The site on this target, a ribosomal protein eL8/eL30/eS12/Gadd45 domain-containing protein from a Tissierellia bacterium, posed a mixed chemical problem. An antibody Fv had to cover leucine and methionine side chains while also accommodating an arginine and the polar groups of neighboring loops. All structures and effects described here were predicted, and none was measured.

Target sequence: MDKALTLLGFARKAGNIVSGTEALQDALMKKQIHFLYIAHDCSQASLRQLLRQATNIPMTMHYSRDELAQATGMRPRNAYGVTNRKMALAMAQEMEQGGKSVGKNTSL

Starting Fv: VH: EVKLVESGGGLVQPGGSLKLSCATSGFTVNDYWMYWVRQNSEKRLEWVAFIADGTDVIFYADIVKGRFTISRDNAKNTLYLQMSRLKSEDTAMYYCTRGVELPVSPDEDVLVEADWGQGTLVTVSA VL: DIQMTQTTSSLSASLGDRVTISCRASQDVKKELNWYQQKPDGTVKLLIFYANRLQSGVPSRFSGSGSGTDYSLTISNLEQEDIATYFCQQSDMIPSTFGGGTKLEIL

Predicted complex (target, then binder):
Amino acid sequence: MDKALTLLGFARKAGNIVSGTEALQDALMKKQIHFLYIAHDCSQASLRQLLRQATNIPMTMHYSRDELAQATGMRPRNAYGVTNRKMALAMAQEMEQGGKSVGKNTSL
Amino acid sequence: EVKLVESGGGLVQPGGSLKLSCATSGFTVNDYWMYWVRQNSEKRLEWVAFIADGTDVIFYADIVKGRFTISRDNAKNTLYLQMSRLKSEDTAMYYCTRGVELPVSPDEDVLVEADWGQGTLVTVSA
Amino acid sequence: DIQMTQTTSSLSASLGDRVTISCRASQDVKKELNWYQQKPDGTVKLLIFYANRLQSGVPSRFSGSGSGTDYSLTISNLEQEDIATYFCQQSDMIPSTFGGGTKLEIL
Repeated sequence: MDKALTLLGFARKAGNIVSGTEALQDALMKKQIHFLYIAHDCSQASLRQLLRQATNIPMTMHYSRDELAQATGMRPRNAYGVTNRKMALAMAQEMEQGGKSVGKNTSL
Repeated sequence: EVKLVESGGGLVQPGGSLKLSCATSGFTVNDYWMYWVRQNSEKRLEWVAFIADGTDVIFYADIVKGRFTISRDNAKNTLYLQMSRLKSEDTAMYYCTRGVELPVSPDEDVLVEADWGQGTLVTVSA
Repeated sequence: DIQMTQTTSSLSASLGDRVTISCRASQDVKKELNWYQQKPDGTVKLLIFYANRLQSGVPSRFSGSGSGTDYSLTISNLEQEDIATYFCQQSDMIPSTFGGGTKLEIL
């Protein structure tokens, strides 16, 4: 298993994941999300909505819905937010070291 | 006038590398979703990669992940596709496209690849 | 991935004719269905977006229809410049996917 997915699994076991449309929107508004995994097989509308809401948060679209669900043991979702800043930093570093893209919406 | 001009295609052996460029004018490249789309010899079109507007949020097709890198240079208003470890199945015409938000109701837009360059041909052959 | 099917790979018609090109999606694409024209020189142009919306600068003899999984492009009063290959594209789900194309020849 990929190291960034392994870290996501650890975040799940530690209670540091938010998912589901309303819960994620609320956590984004409260600035509790520090890394965002977005399924690359989601709708374009969902992606555009998340990008508008997720300002200054590192995010990746490297993984499918099935990969993310398997790594977390959770229901398949379009996105999973990581609430622990230290874990989020480790995830971003693992993605970049593995040559996987990490984006950020810096629009104000 | 919106213009997209691809370049950098050519003949390359399997395992080789190429860097494609898409020089743009008439718009700011960072303000739009930008795509690479390819068309093979059987005329099948497929997305290769996109980079979302104002962000480095990037999608890659599974078959190119780890081999291709999309990027943009805002100072030069240019989109790039760095291709490595090329395979014969990467042989295609590569198009640069611009996503445009088009209204479909007073409060709803859709994102559509409304502007296409002329393409640049990549041939991967022994 | 959503599979897009254009069962007719080529068709022939006469100047002035009306033709209809079909496109079927493997699942509901919620009218996020676009049509493109590719001229013989490789130039690609958007004709129709959101199933039935005519792109700016496209002649009104082009029209689109459909919903759910079944969509069509109709070209009325065929003209010589309509010699091209026509592709449908769904833009609902990532990755966006294209039909195999329908080549139109004018006799």

Numbering is sequential along each chain. Binder residues carry VH or VL, and unprefixed residues belong to the target. Each mutant was compared with the parent sequence, the best design up to that point.

## Mutant 1

In this model, VH F59W appeared to leave the Fv better at binding the target. The CDR-H2 phenylalanine had rested against H40. Tryptophan kept that contact, reached M61, and hydrogen-bonded to both the side chain and backbone of H40, although VL I94 lost touch with H40. The larger ring and its NH donor probably suited this partly polar patch. The swap was retained.

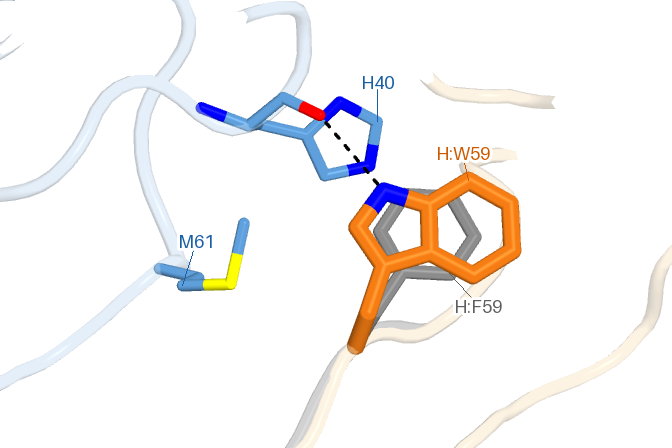
VH F59W beside H40 and M61, with the old side chain gray, the new one orange and target residues blue. Each close-up shows one of several predicted models, with close polar atoms joined by dashes; the text goes by what most predictions agree on, which may be fewer bonds.

## Mutant 2

For VH G54N with VH W59F, predicted binding was lower. VH N54, like the glycine, only grazed the target's C-terminal loop. VH F59 gave up the H40 hydrogen bonds and the M61 contact, making the reversion the likelier cause. Neither swap was kept.

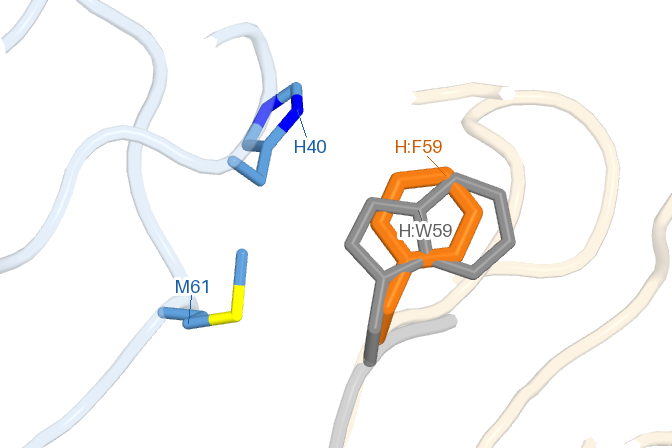
VH W59F with H40 and M61.

## Mutant 3

Relative to the parent sequence, VH I58K with VL I94T strengthened the modelled association. In CDR-L3, threonine shed isoleucine's packing against C42, S43, Q44 and L47, but met D41 and added a second hydrogen bond to the C42 backbone. VH K58 loosened the contact with S101, while nearby VH D56 gained bonds to the K104 backbone. Better pairing with these loops may have outweighed the lost packing, though neither swap was tested alone. Both were carried forward.

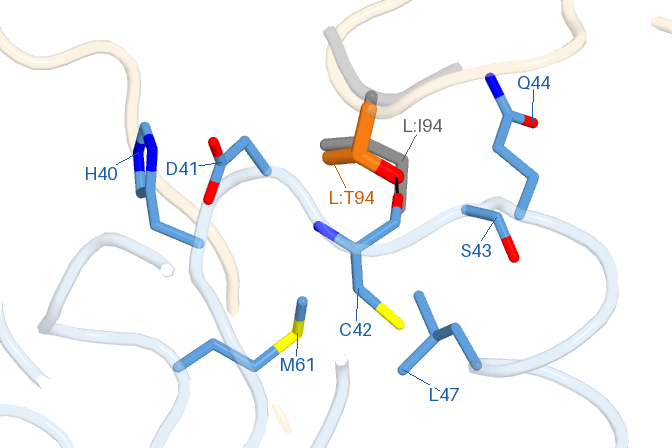
VL I94T with H40 through Q44, L47 and M61.

## Mutant 4

The mutant combining VH D53K, VH D56T, VL E32S and VL S96A had stronger computed binding than the parent sequence. VH T56 preserved the K104 backbone bonds but lost G103, and VL A96 gave up a hydrogen bond to Q44. VH 53 and VL 32 had no stable target contact before or after, while VH E101 gained packing against R48. These contacts did not clearly explain the gain. All four swaps were retained.

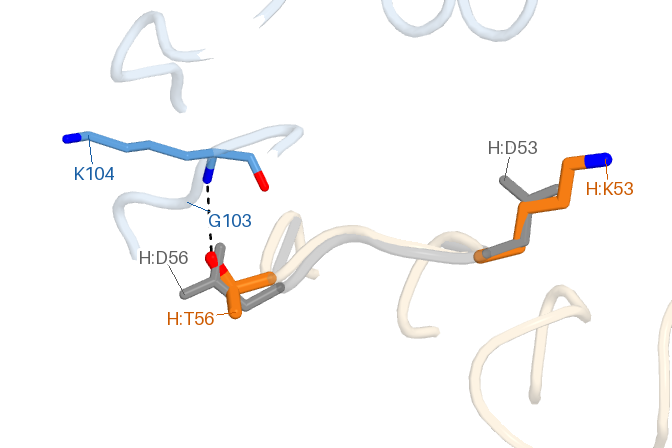
VH D56T and VH D53K with G103 and K104.

## Mutant 5

VH W33Y, VH K58F, VH E101W and VL A96H together appeared to leave the modelled Fv far worse at binding. No reliable complex emerged, so new contacts could not be assigned. In the parent sequence, VH W33 covered L47, R48 and L51, and VH E101 formed a salt bridge with R48. Losing that charge pair, or crowding the interface with new rings, may have contributed. The set was discarded.

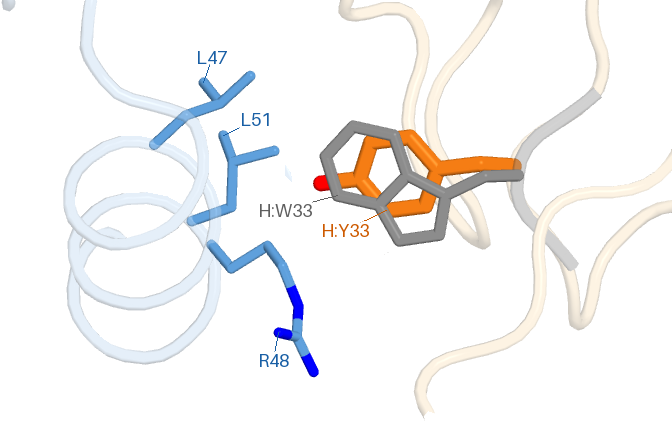
VH W33Y, laid onto the earlier design's pose, with L47, R48 and L51.

## Mutant 6

For VL S91Q, predicted binding was about steady. Packing against Q44 replaced the serine's backbone hydrogen bond to it. VL M93 also lost its Q44 bond, while VL T94 gained one and VH G54 bonded to S107, so the changes may have balanced out. The parent sequence stood.

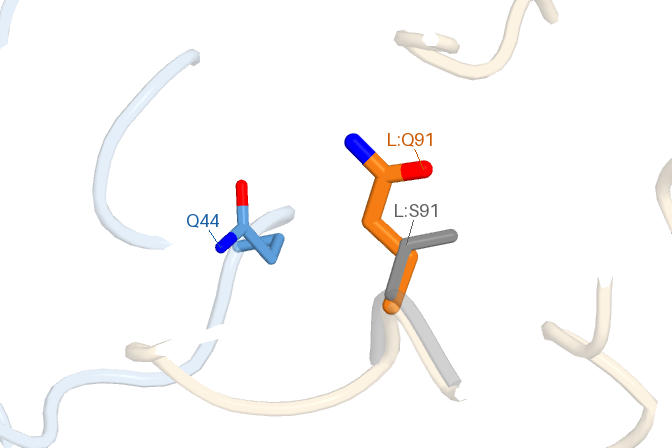
VL S91Q with Q44.

## Mutant 7

VH W33Y with VH G54Q did not appreciably alter the modelled association. The smaller CDR-H1 ring held R48 but lost L47 and L51, while the backbones of VH Q54 and VH T55 gained bonds to T106. Tyrosine was thus tolerated here and probably did not by itself explain mutant 5. The pair was not adopted.

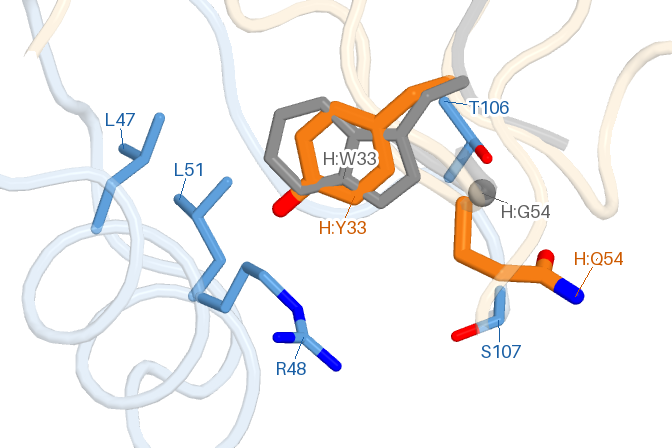
VH W33Y and VH G54Q with L47, R48, L51, T106 and S107.

## Mutant 8

The computed binding of VL T94N was on par with that of the parent sequence. Asparagine kept the D41 contact and the main-chain pairing with C42. The second C42 bond disappeared, as did the bond from VL M93 to Q44, suggesting that neither was essential. Threonine stayed.

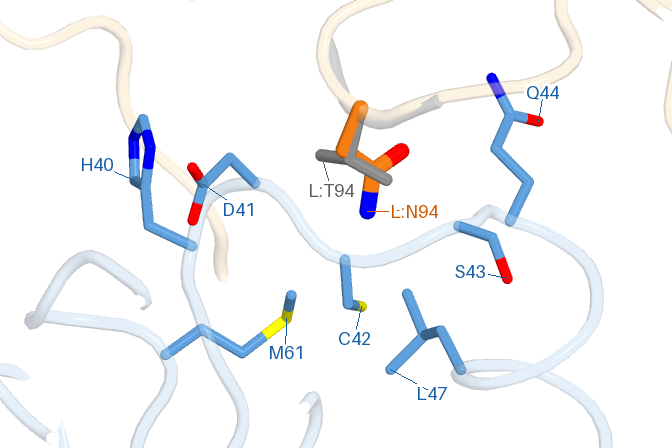
VL T94N with H40 through Q44, L47 and M61.

## Mutant 9

In this model, VH T55D, VH D109P, VL S91D and VL T94S left the Fv far worse at binding, and its placement was too uncertain to read contacts. The original residues had engaged N105, R48, Q44 and the D41–C42 segment, respectively. Proline could have distorted the CDR-H3 backbone that bonded to R48, and the new carboxylates could have been costly to bury, but no cause was isolated. None was kept.

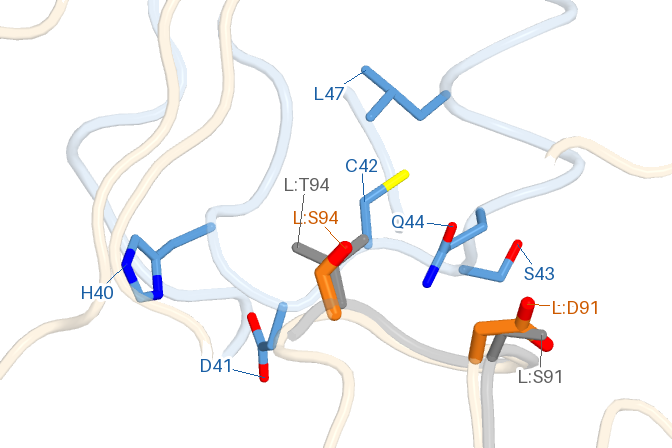
VL T94S and VL S91D, laid onto the earlier design's pose, with H40 through Q44 and L47.

## Mutant 10

For VH G54L, VH T55S, VH E101D and VH L111F together, predicted binding was lower. VH L54 gained backbone bonds to T106, VH S55 still met N105, and VH F111 still lay against R48. VH D101 kept the R48 salt bridge but lost glutamate's packing, so its shorter reach was one possible cause. The parent sequence was unchanged.

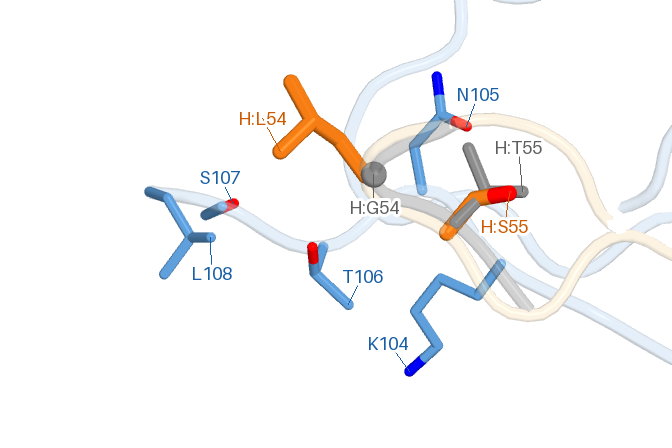
VH G54L and VH T55S with K104 through L108.

## Mutant 11

Relative to the parent sequence, VL D92N left the modelled association essentially unaltered. The main-chain bond to Q44 persisted, though the neighboring one from VL S91 was lost. Because this position bonded through its backbone, its charge probably mattered little. The swap was not adopted.

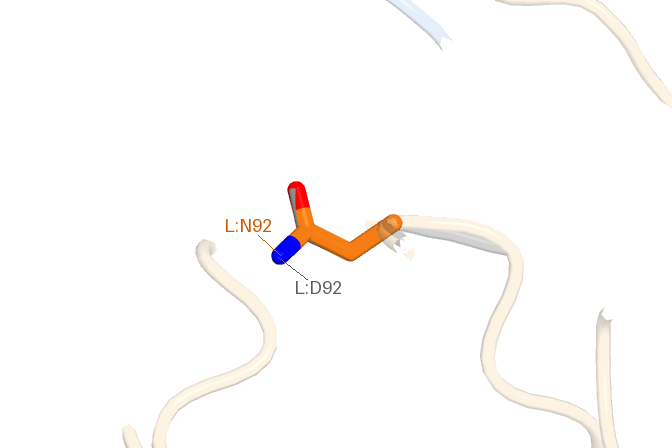
VL D92N, with no target residue close enough to be drawn.

## Mutant 12

The VH G54R mutant matched the parent sequence in computed binding. Glycine's glancing contacts gave way to backbone bonds with T106, while VH V57 lost L51. Glutamine and leucine had formed the same bonds, and none of those mutants improved, suggesting little net benefit from them. Glycine remained.

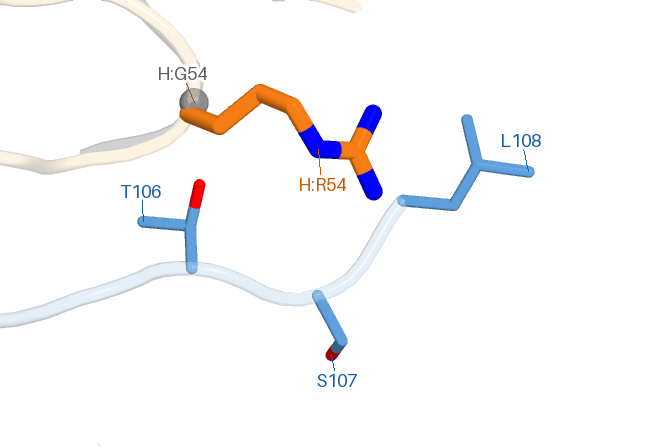
VH G54R with T106, S107 and L108.

## Mutant 13

In this model, VH V110T appeared to leave the Fv no better or worse at binding. Both similarly sized side chains merely brushed R48, so the added hydroxyl apparently found no useful partner. Valine was kept.

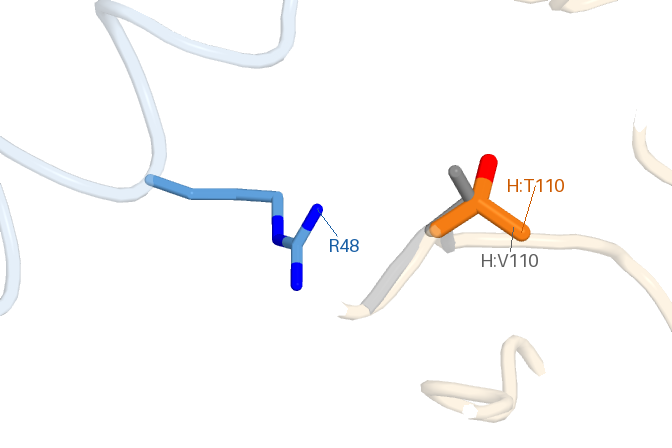
VH V110T with R48.

## Mutant 14

For VH W59F, VH P103D, VL D92L and VL T94S combined, predicted binding was far lower. VH F59 touched H40 and M61 without tryptophan's hydrogen bonds, and VH Y60 lost its bond to H40. VL S94 traded D41 and C42 for a bond to Q44. VL L92 kept its main-chain bond, and VH 103 remained without stable contact. VH E101 also lost packing against R48, and VL S91 its Q44 bond. Loosening two holds on the H40–C42 loop plausibly contributed, and the set was dropped.

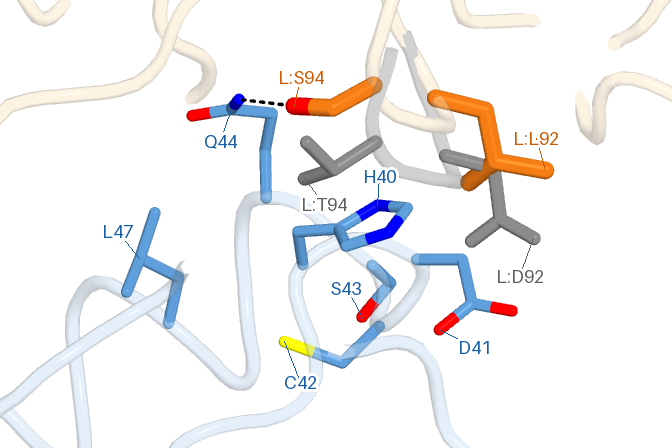
VL T94S and VL D92L with H40 through Q44 and L47.

## Final design and site preferences

Mutant 4 was the best design overall, with a confidently modelled interface and far better predicted binding than the start. It carried VH D53K, D56T, I58K and F59W, and VL E32S, I94T and S96A.

Final Fv: VH: EVKLVESGGGLVQPGGSLKLSCATSGFTVNDYWMYWVRQNSEKRLEWVAFIAKGTTVKWYADIVKGRFTISRDNAKNTLYLQMSRLKSEDTAMYYCTRGVELPVSPDEDVLVEADWGQGTLVTVSA VL: DIQMTQTTSSLSASLGDRVTISCRASQDVKKSLNWYQQKPDGTVKLLIFYANRLQSGVPSRFSGSGSGTDYSLTISNLEQEDIATYFCQQSDMTPATFGGGTKLEIL

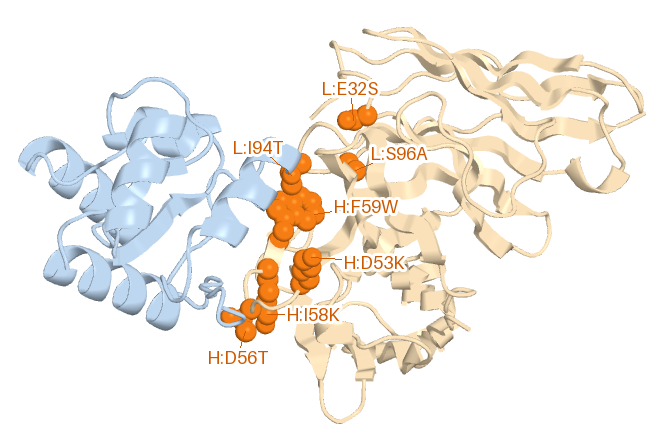
The final complex, with the target pale blue, the binder pale orange and side chains that differ from the start as orange spheres.

The predictions favored tryptophan at VH 59 against H40 and M61, the only gain traced to one swap. At VL 94 they favored a small polar residue that preserved main-chain pairing with C42, either threonine or asparagine. The best design covered L47, L51, M59 and M61 with nonpolar VH W33, F50 and V57, and held R48 with VH E101, L111 and the VH D109 backbone. Backbone bonds joined VH T56 to K104 and VL 91–93 to Q44, while VH K65 bonded to the H62 backbone.

Single swaps at VH 54, VH 110, VL 91 and VL 92 offered no predicted gain. The predictions argued against phenylalanine at VH 59 and, less firmly because they occurred only in combinations, against serine at VL 94, replacement of VH E101 and proline at VH 109.